Mutating a minibinder against a bacterial DUF4389 domain-containing protein

The target, a DUF4389 domain-containing protein: MDGPDNTRDGFKASRSQIGIRLLYTLFYLLVFELLKTTVQLCTLFQYGHLLIVRGANDPVRNFSNRVIAYAYQVMRFITLNGNERPFPFTDLPPELEPPAARVHFD

The starting binder, a miniprotein of 86 residues: PIEIIKKMLLYIPMKLVLDFADNMKPEIDENMPEDEKKELKKLKKKLEKSIKSGKIDKEAYKIMKKILKILIKFFIKVIIKKAEEN

Computed backbone of the complex, before any changes:
Amino acid sequence: MDGPDNTRDGFKASRSQIGIRLLYTLFYLLVFELLKTTVQLCTLFQYGHLLIVRGANDPVRNFSNRVIAYAYQVMRFITLNGNERPFPFTDLPPELEPPAARVHFD
Amino acid sequence: PIEIIKKMLLYIPMKLVLDFADNMKPEIDENMPEDEKKELKKLKKKLEKSIKSGKIDKEAYKIMKKILKILIKFFIKVIIKKAEEN
């Protein structure tokens, strides 16, 4: 019963392997700050664009939608909910959902 | 190990800027002057080549910043043009 199924610890790994994942996690915490900043800039740009032009910028909507997918993967990794190392160790993920067809303000 | 971390931290924003430029291509093709389009293409190629060769250094970072500056200036022009049409 002690085989690979020791779920109380939730680990198959030695303390050195946990330490290695901690190092990756510290790196991805920095990446997450970059992604947070990117989202904030996209948001500020979009609302500036909306107020001046009365319409959303679709290219920026599409870009930010892809940033969301990458940020999601990073968050899953750093919270131990995903095991695949996000970009740059793997390719950028596909979008989670397509952008909404229309932006509503009602 | 510090040099590897620096390269990775520079690579991610470079990739994001290139991806941003790619998403902007319809607006760029329609609204950007040809001379700026040529420079943007040249800088994108230089940055992509630098990344492929593994030269993720200060020179590549400068190229990324030039690309971003062109894109930001372009977007300001597009917003002003659209505001004038409204």
């Amino acid at each position: 019963m002690d085989g690979p199924d020791n779920t109380r610890d939730g680990f198959k790994a030695s303390r050195s392997q946990i330490g290695i994942r901690l190092l990756y996690t510290l790196f991805y915490l920095l990446v997450f700050e970059l992604l947070k900043t990117t989202v904030q800039l996209c948001t500020l740009f979009q609302y500036g664009h909306l107020l001046i032009v009365r319409g959303a910028n679709d290219p920026v909507r599409n870009f930010s939608n892809r940033v969301i997918a990458y940020a999601y993967q990073v968050m899953r990794f750093i919270t131990l909910n995903g095991n695949e190392r996000p970009f740059p160790f793997t390719d950028l993920p596909p979008e989670l959902e397509p952008p909404a067809a229309r932006v509503h303000f009602d | 190990p510090i040099e590897i971390i620096k390269k990775m931290l520079l690579y991610i924003p470079m990739k994001l800027v290139l991806d941003f430029a790619d998403n902007m291509k319809p607006e760029i093709d329609e609204n950007m002057p040809e001379d700026e389009k040529k420079e943007l293409k040249k800088l994108k190629k230089k940055l992509e080549k630098s990344i492929k060769s593994g030269k993720i250094d200060k020179e590549a970072y400068k190229i990324m910043k030039k690309i971003l500056k062109i894109l930001i200036k372009f977007f300001i022009k597009v917003i002003i043009k659209k505001a004038e049409e409204n």

The site was largely hydrophobic. The binder's first helix lay along target Phe27, Leu30, Val31 and Leu34, the loop residues Phe87 to Phe89, and a patch around Pro59, Phe63 and Arg66. Its third helix met target Phe45, His49, Ile52 and Val53. All structures and binding effects here were computed rather than measured, and they may be mistaken. Each variant was made from the running best, initially the starting binder, and compared with it.

1. L16Q replaced a leucine in the binder's first helix that rested against target Leu34. The variant was predicted to bind worse and was set aside. No reliable pose emerged, so the glutamine's contacts were unknown, but a polar amide was probably a poor partner for this hydrophobic surface.

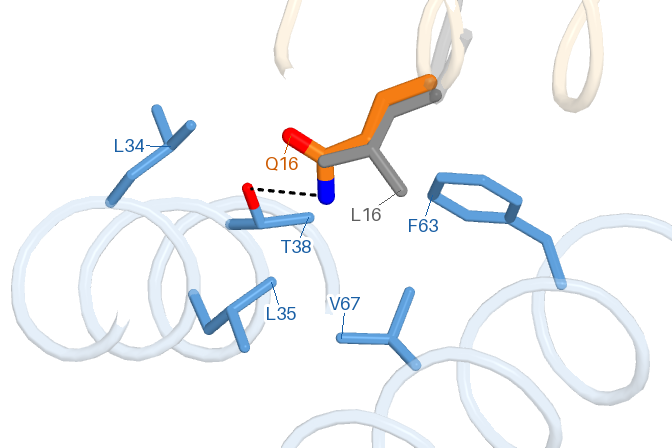
L16Q near target Leu34, Leu35, Thr38, Phe63 and Val67, with the old side chain gray, the new one orange and target residues blue. Throughout, dashed lines are the polar contacts of just the one model drawn; some don't hold up in repeat predictions, and the text doesn't count them.

2. Y11S and D19Y came together. Binder Tyr11 had leaned on target Phe87 and Pro88, and binder Asp19 had formed a salt bridge with target Arg66. The pair was predicted to be tolerated, with no gain, and was not kept. Ser11 only grazed the loop, while Tyr19 lay against target Phe63, Arg66 and Leu92. Binder Ile12 lost target Pro88, and binder Pro13 and Leu16 lost target Leu34. The new aromatic contacts may have offset these losses.

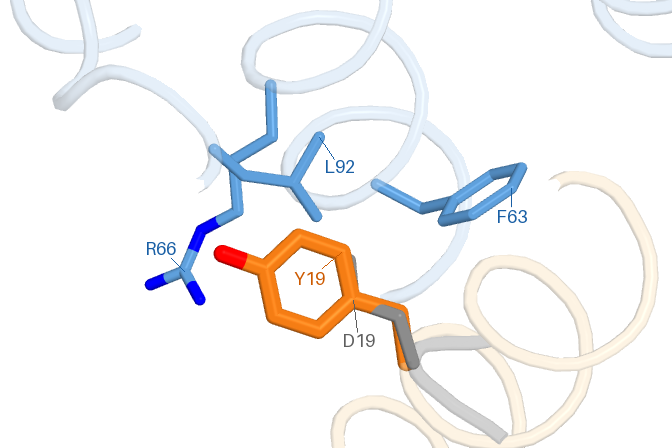
D19Y with target Phe63, Arg66 and Leu92.

3. L16F and F20L exchanged the side chains at two binder positions, which had touched target Leu34 and Phe63, respectively. This variant scored far below the running best and could not be placed on the target with confidence. A rigid ring may have fitted badly at position 16, though the two mutations could not be judged separately.

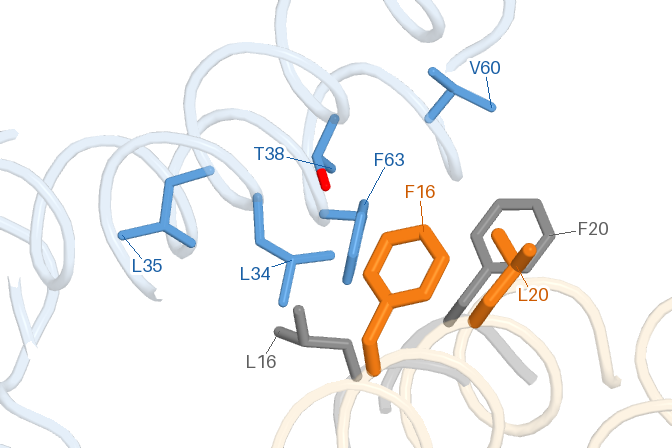
L16F and F20L with target Leu34, Leu35, Thr38, Val60 and Phe63.

4. L16R put a long, positively charged side chain where the binder had met target Leu34. The predicted effect was strongly negative, and the model gave no dependable pose. Burying a charge among nonpolar residues is costly, which plausibly accounted for the result.

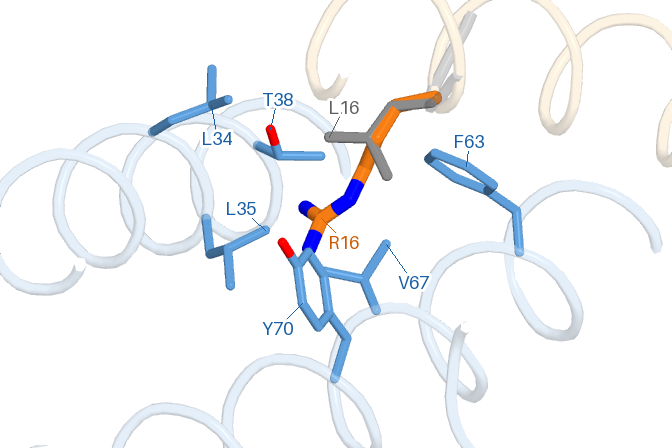
L16R, laid onto the earlier design's pose, with target Leu34, Leu35, Thr38, Phe63, Val67 and Tyr70.

5. D19Q changed the binder's salt-bridge partner for target Arg66, and M24W changed a methionine that touched target Pro59 and Val60. The calculation disfavored the combination, and its pose was uncertain. The lost charge, the bulky tryptophan or both could have been responsible.

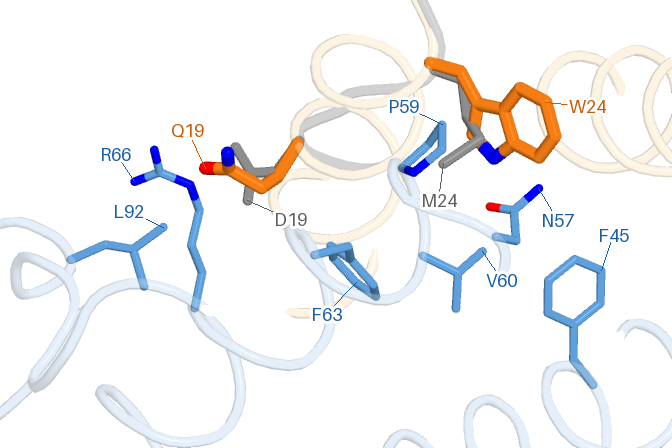
D19Q and M24W with target Phe45, Asn57, Pro59, Val60, Phe63, Arg66 and Leu92.

6. Y11S was paired with K15R. Binder Tyr11 had contacted target Phe87 and Pro88, and binder Lys15 had lain along target Phe87 and Leu92. The variant scored level with the running best and was not adopted. Arg15 kept the lysine's partners, and Ser11 again hardly reached the loop. Binder Asp19 gained contact with target Phe63, and binder Asn23 with target Asn62. Two neutral results suggested that the ring at position 11 was dispensable.

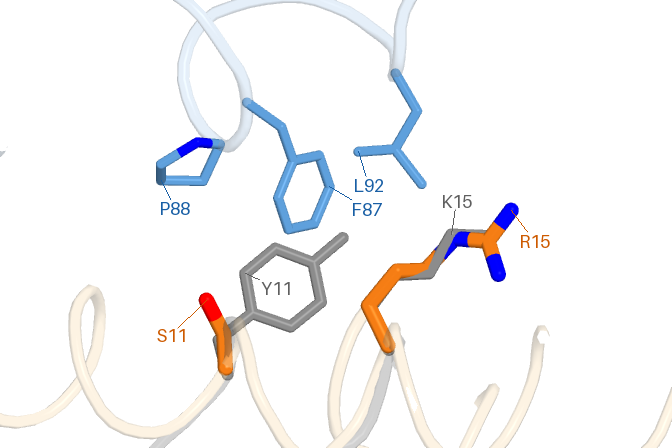
K15R and Y11S with target Phe87, Pro88 and Leu92.

7. M24L and I79A altered separate binder helices. Met24 had touched target Pro59 and Val60, while Ile79 had sat against target Phe45, His49 and Ile52. Together the mutations were predicted to be damaging, and no trustworthy pose was found. With two patches changed at once, the cause remained open.

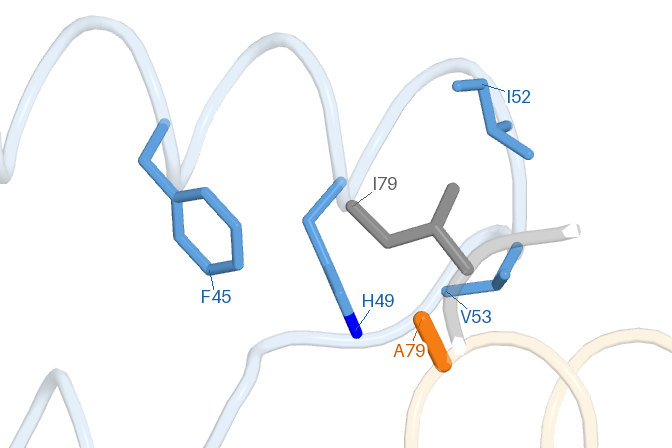
I79A with target Phe45, His49, Ile52 and Val53.

8. F20L and N23Q changed two binder residues that both contacted target Phe63, with Asn23 also hydrogen-bonding to target Arg66. The pair was predicted to be advantageous and became the running best. Leu20 stayed on Phe63, and Gln23 gave up the hydrogen bond to lie across target Pro59, Asn62 and Phe63. Binder Leu16 switched from target Leu34 to Phe63, and binder Asp19 settled against Phe63 and Arg66. Binder Ile12 lost target Phe27, and binder Met24 lost target Pro59. The helix seemed to fit more closely around Phe63, although neither mutation could take sole credit. In hindsight, L16F became the likelier problem in variant 3.

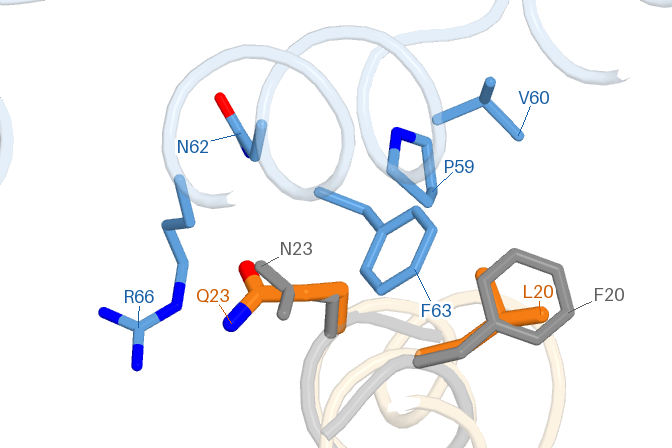
N23Q and F20L with target Pro59, Val60, Asn62, Phe63 and Arg66.

9. I79S placed a small polar residue where the binder's isoleucine had met target Phe45, His49 and Ile52. The variant was predicted to bind worse and was dropped. Ser79 hydrogen-bonded to His49, and binder Ala83 came into contact with Ile52. The new bond apparently did not repay the cost of putting a hydroxyl into a mostly nonpolar patch.

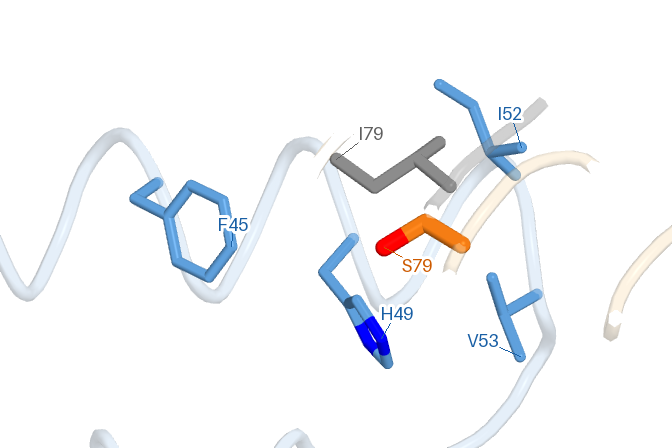
I79S with target Phe45, His49, Ile52 and Val53.

10. L20M changed a binder leucine lying on target Phe63, and E85L changed a third-helix glutamate with no persistent target contact. The predicted effect was negative. Met20 still reached Phe63 and Leu85 found no partner, but binder Leu16 lost its contact with Phe63. The flexible methionine may have disturbed that cluster, although an effect of E85L could not be excluded.

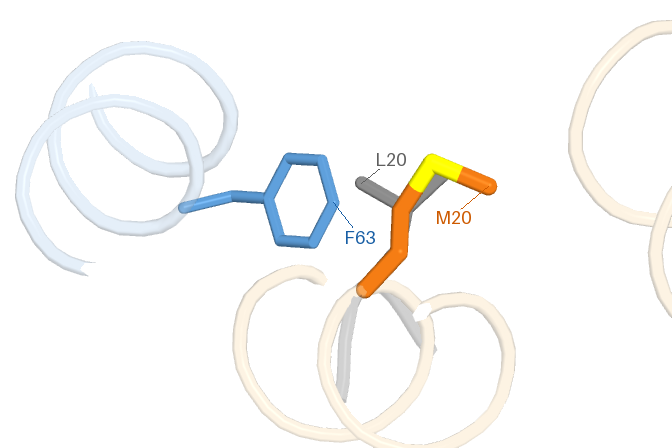
L20M with target Phe63.

11. L16I substituted an isomer for the binder leucine, which by then rested on target Phe63. The calculation disfavored it. Ile16 touched both target Leu34 and Phe63, while binder Gln23 traded target Pro59 for Arg66. The contacts did not clearly explain the decline. Since Gln, Phe and Arg had also appeared in lower-scoring variants, the position seemed to need leucine's shape as well as its hydrophobicity.

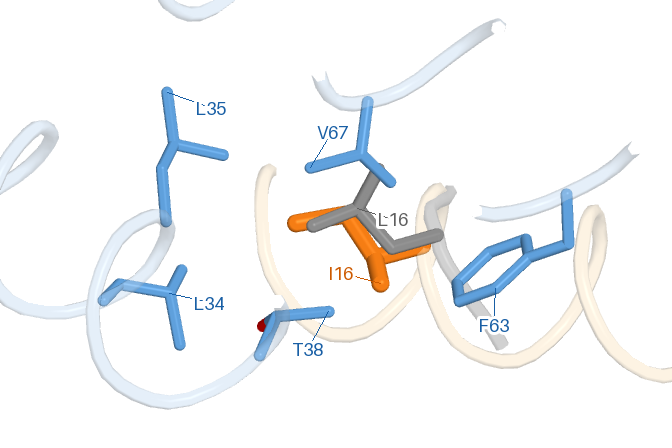
L16I with target Leu34, Leu35, Thr38, Phe63 and Val67.

12. F75Q replaced an aromatic residue in the binder's third helix that contacted target Phe45 and Val60. This variant was predicted to bind far better and took over as the running best. Gln75 left Val60, stayed against Phe45 and formed a hydrogen bond with Asn57, in a target loop. Glutamine probably suited this mixed surface because its methylene groups could cover the ring while its amide found a polar partner.

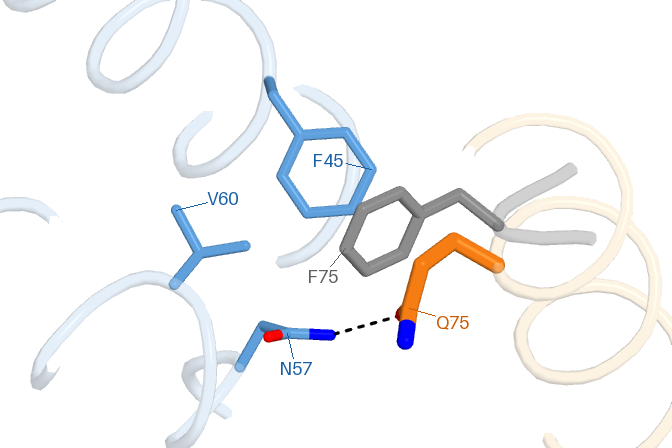
F75Q with target Phe45, Asn57 and Val60.

13. P13G and P26K removed two prolines from the binder's first helix. Pro13 had touched target Leu34, whereas Pro26 had no lasting target contact. The variant scored above the running best, and both mutations were carried forward. Gly13 only brushed Leu34, and Lys26 remained free of the target. Binder Leu9 gained target Val31, while binder Met8 lost target Pro88. Proline cannot donate a backbone hydrogen bond, so the helix may have become more regular and seated differently, but the contribution of each mutation was unresolved.

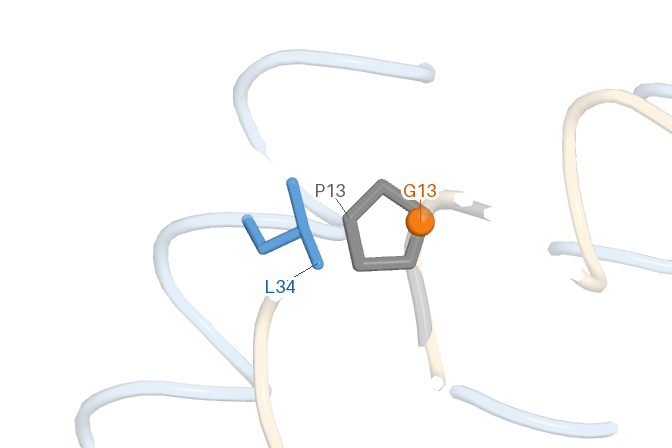
P13G with target Leu34.

14. E84A removed a negative charge near the end of the binder's third helix, at a position without a regular target partner. It was predicted to be tolerated, with no benefit, and was not retained. Ala84 also stayed clear of the target, consistent with a position outside the interface.

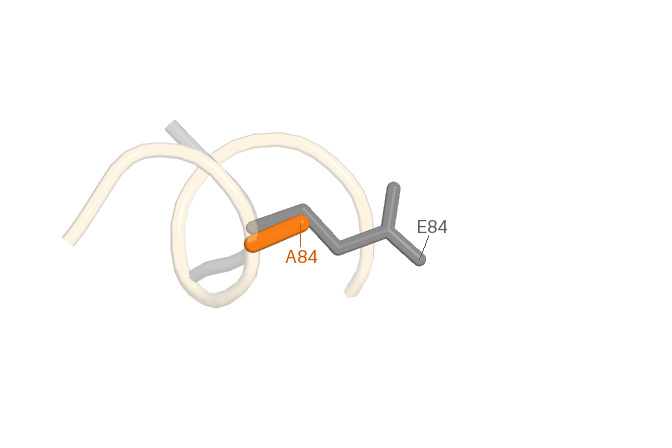
E84A, with no target residue close enough to be drawn.

15. L9S and N86R altered opposite ends of the binder. Leu9 had nestled among target Phe27, Leu30 and Val31, and Asn86 had hydrogen-bonded to the backbone of target Val53. The pair was predicted to be highly damaging. Ser9 held none of the leucine's contacts. Arg86 kept the backbone bond but lay against the like-charged target Arg54, and binder Met24 regained target Pro59. Lost hydrophobic burial and charge repulsion could both have contributed.

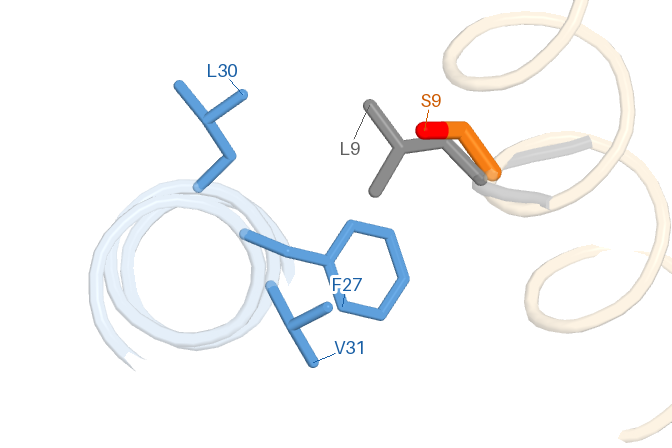
L9S with target Phe27, Leu30 and Val31.

16. I56L changed a binder loop residue with no consistent target contact, and I79A shortened the side chain lying against target Phe45, His49, Ile52 and Val53. The predicted effect was about neutral, so the running best stood. Leu56 stayed off the interface, and Ala79 only skimmed His49, Ile52 and Val53. Binder Ala83 picked up target Ile52, and binder Met24 picked up target Pro59. Position 79 could apparently shrink in this background if it stayed nonpolar, which cast some suspicion on M24L in variant 7.

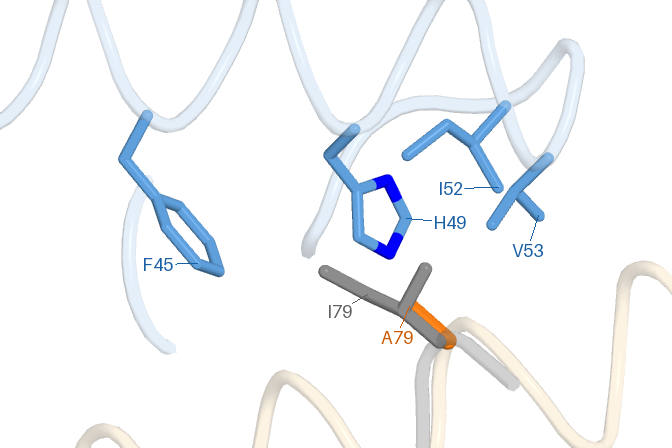
I79A with target Phe45, His49, Ile52 and Val53.

17. L9S was combined with Q75N. Binder Leu9 had contacted target Phe27, Leu30 and Val31, while binder Gln75 had touched target Phe45 and hydrogen-bonded to target Asn57. The calculation strongly disfavored this variant. Asn75 preserved both interactions, but Ser9 again lost its partners. Binder Ile12 also lost target Tyr70, and binder Met24 gained target Pro59. L9S was never tested alone, but its presence in two large predicted losses pointed to Leu9 as a hydrophobic anchor.

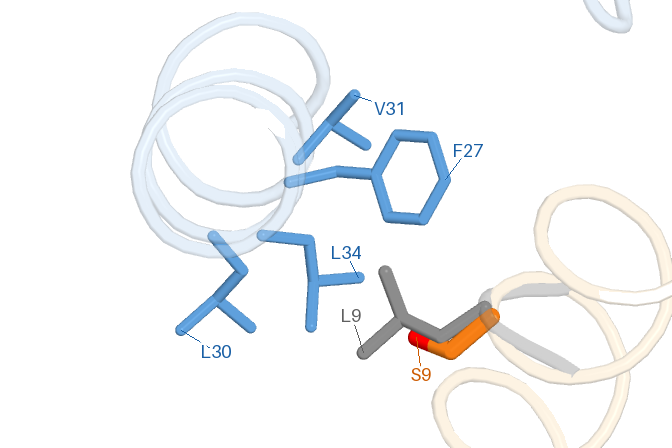
L9S with target Phe27, Leu30, Val31 and Leu34.

18. I12E introduced a negative charge where the binder's isoleucine was surrounded by target Val31, Leu34, Tyr70, Phe87 and Pro88. The variant was predicted to bind far worse and was discarded. The binder adopted a different pose, with Glu12 against target Phe63 and in a salt bridge with target Arg66. The hydrophobic pocket probably could not accommodate a carboxylate, and the new ion pair did not appear to compensate.

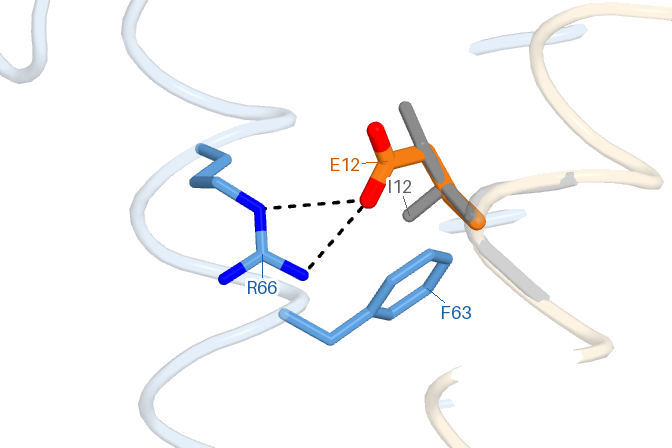
I12E, with the old binder laid onto the variant's pose, near target Phe63 and Arg66.

The overall best was variant 13, which carried P13G, F20L, N23Q, P26K and F75Q. It was predicted to bind far better than the starting design, and its interface was modelled with confidence.

Its sequence: PIEIIKKMLLYIGMKLVLDLADQMKKEIDENMPEDEKKELKKLKKKLEKSIKSGKIDKEAYKIMKKILKILIKFQIKVIIKKAEEN

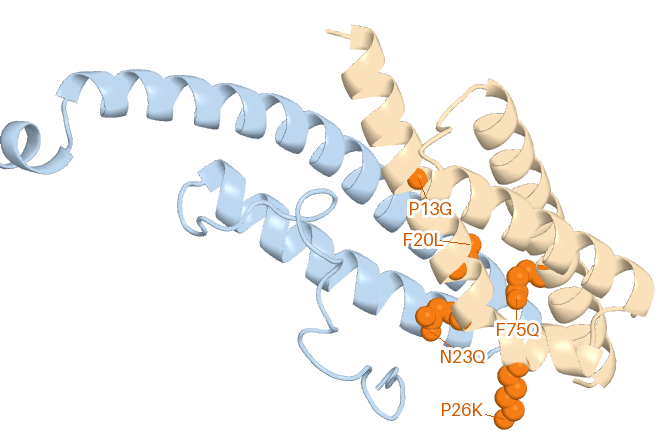
The whole final complex, with the target pale blue, the binder pale orange and the side chains that differ from the start shown as orange spheres.

For this target, the predictions favored a hydrophobic core along the binder's first helix: Leu9 against target Phe27, Leu30 and Val31, Ile12 in the pocket reaching from target Val31 and Leu34 to Tyr70, Phe87 and Pro88, and leucine specifically at position 16. Binder Leu20 and Gln23, favored as a pair, joined Leu16 around target Phe63. Binder Asp19 paired with target Arg66, although a variant with tyrosine there was tolerated. On the third helix, the calculation favored a glutamine at position 75 that could both cover target Phe45 and hydrogen-bond to target Asn57, and a nonpolar residue at position 79 facing target His49 and Ile52. Binder positions 11, 15, 56 and 84 appeared more forgiving.

The predictions argued against polar or charged side chains at binder positions 9, 12 and 16, and against serine at 79. Less directly, they disfavored keeping both first-helix prolines at 13 and 26, and placing a positive charge beside target Arg54. New polar interactions looked most useful when the neighboring hydrophobic contact was preserved.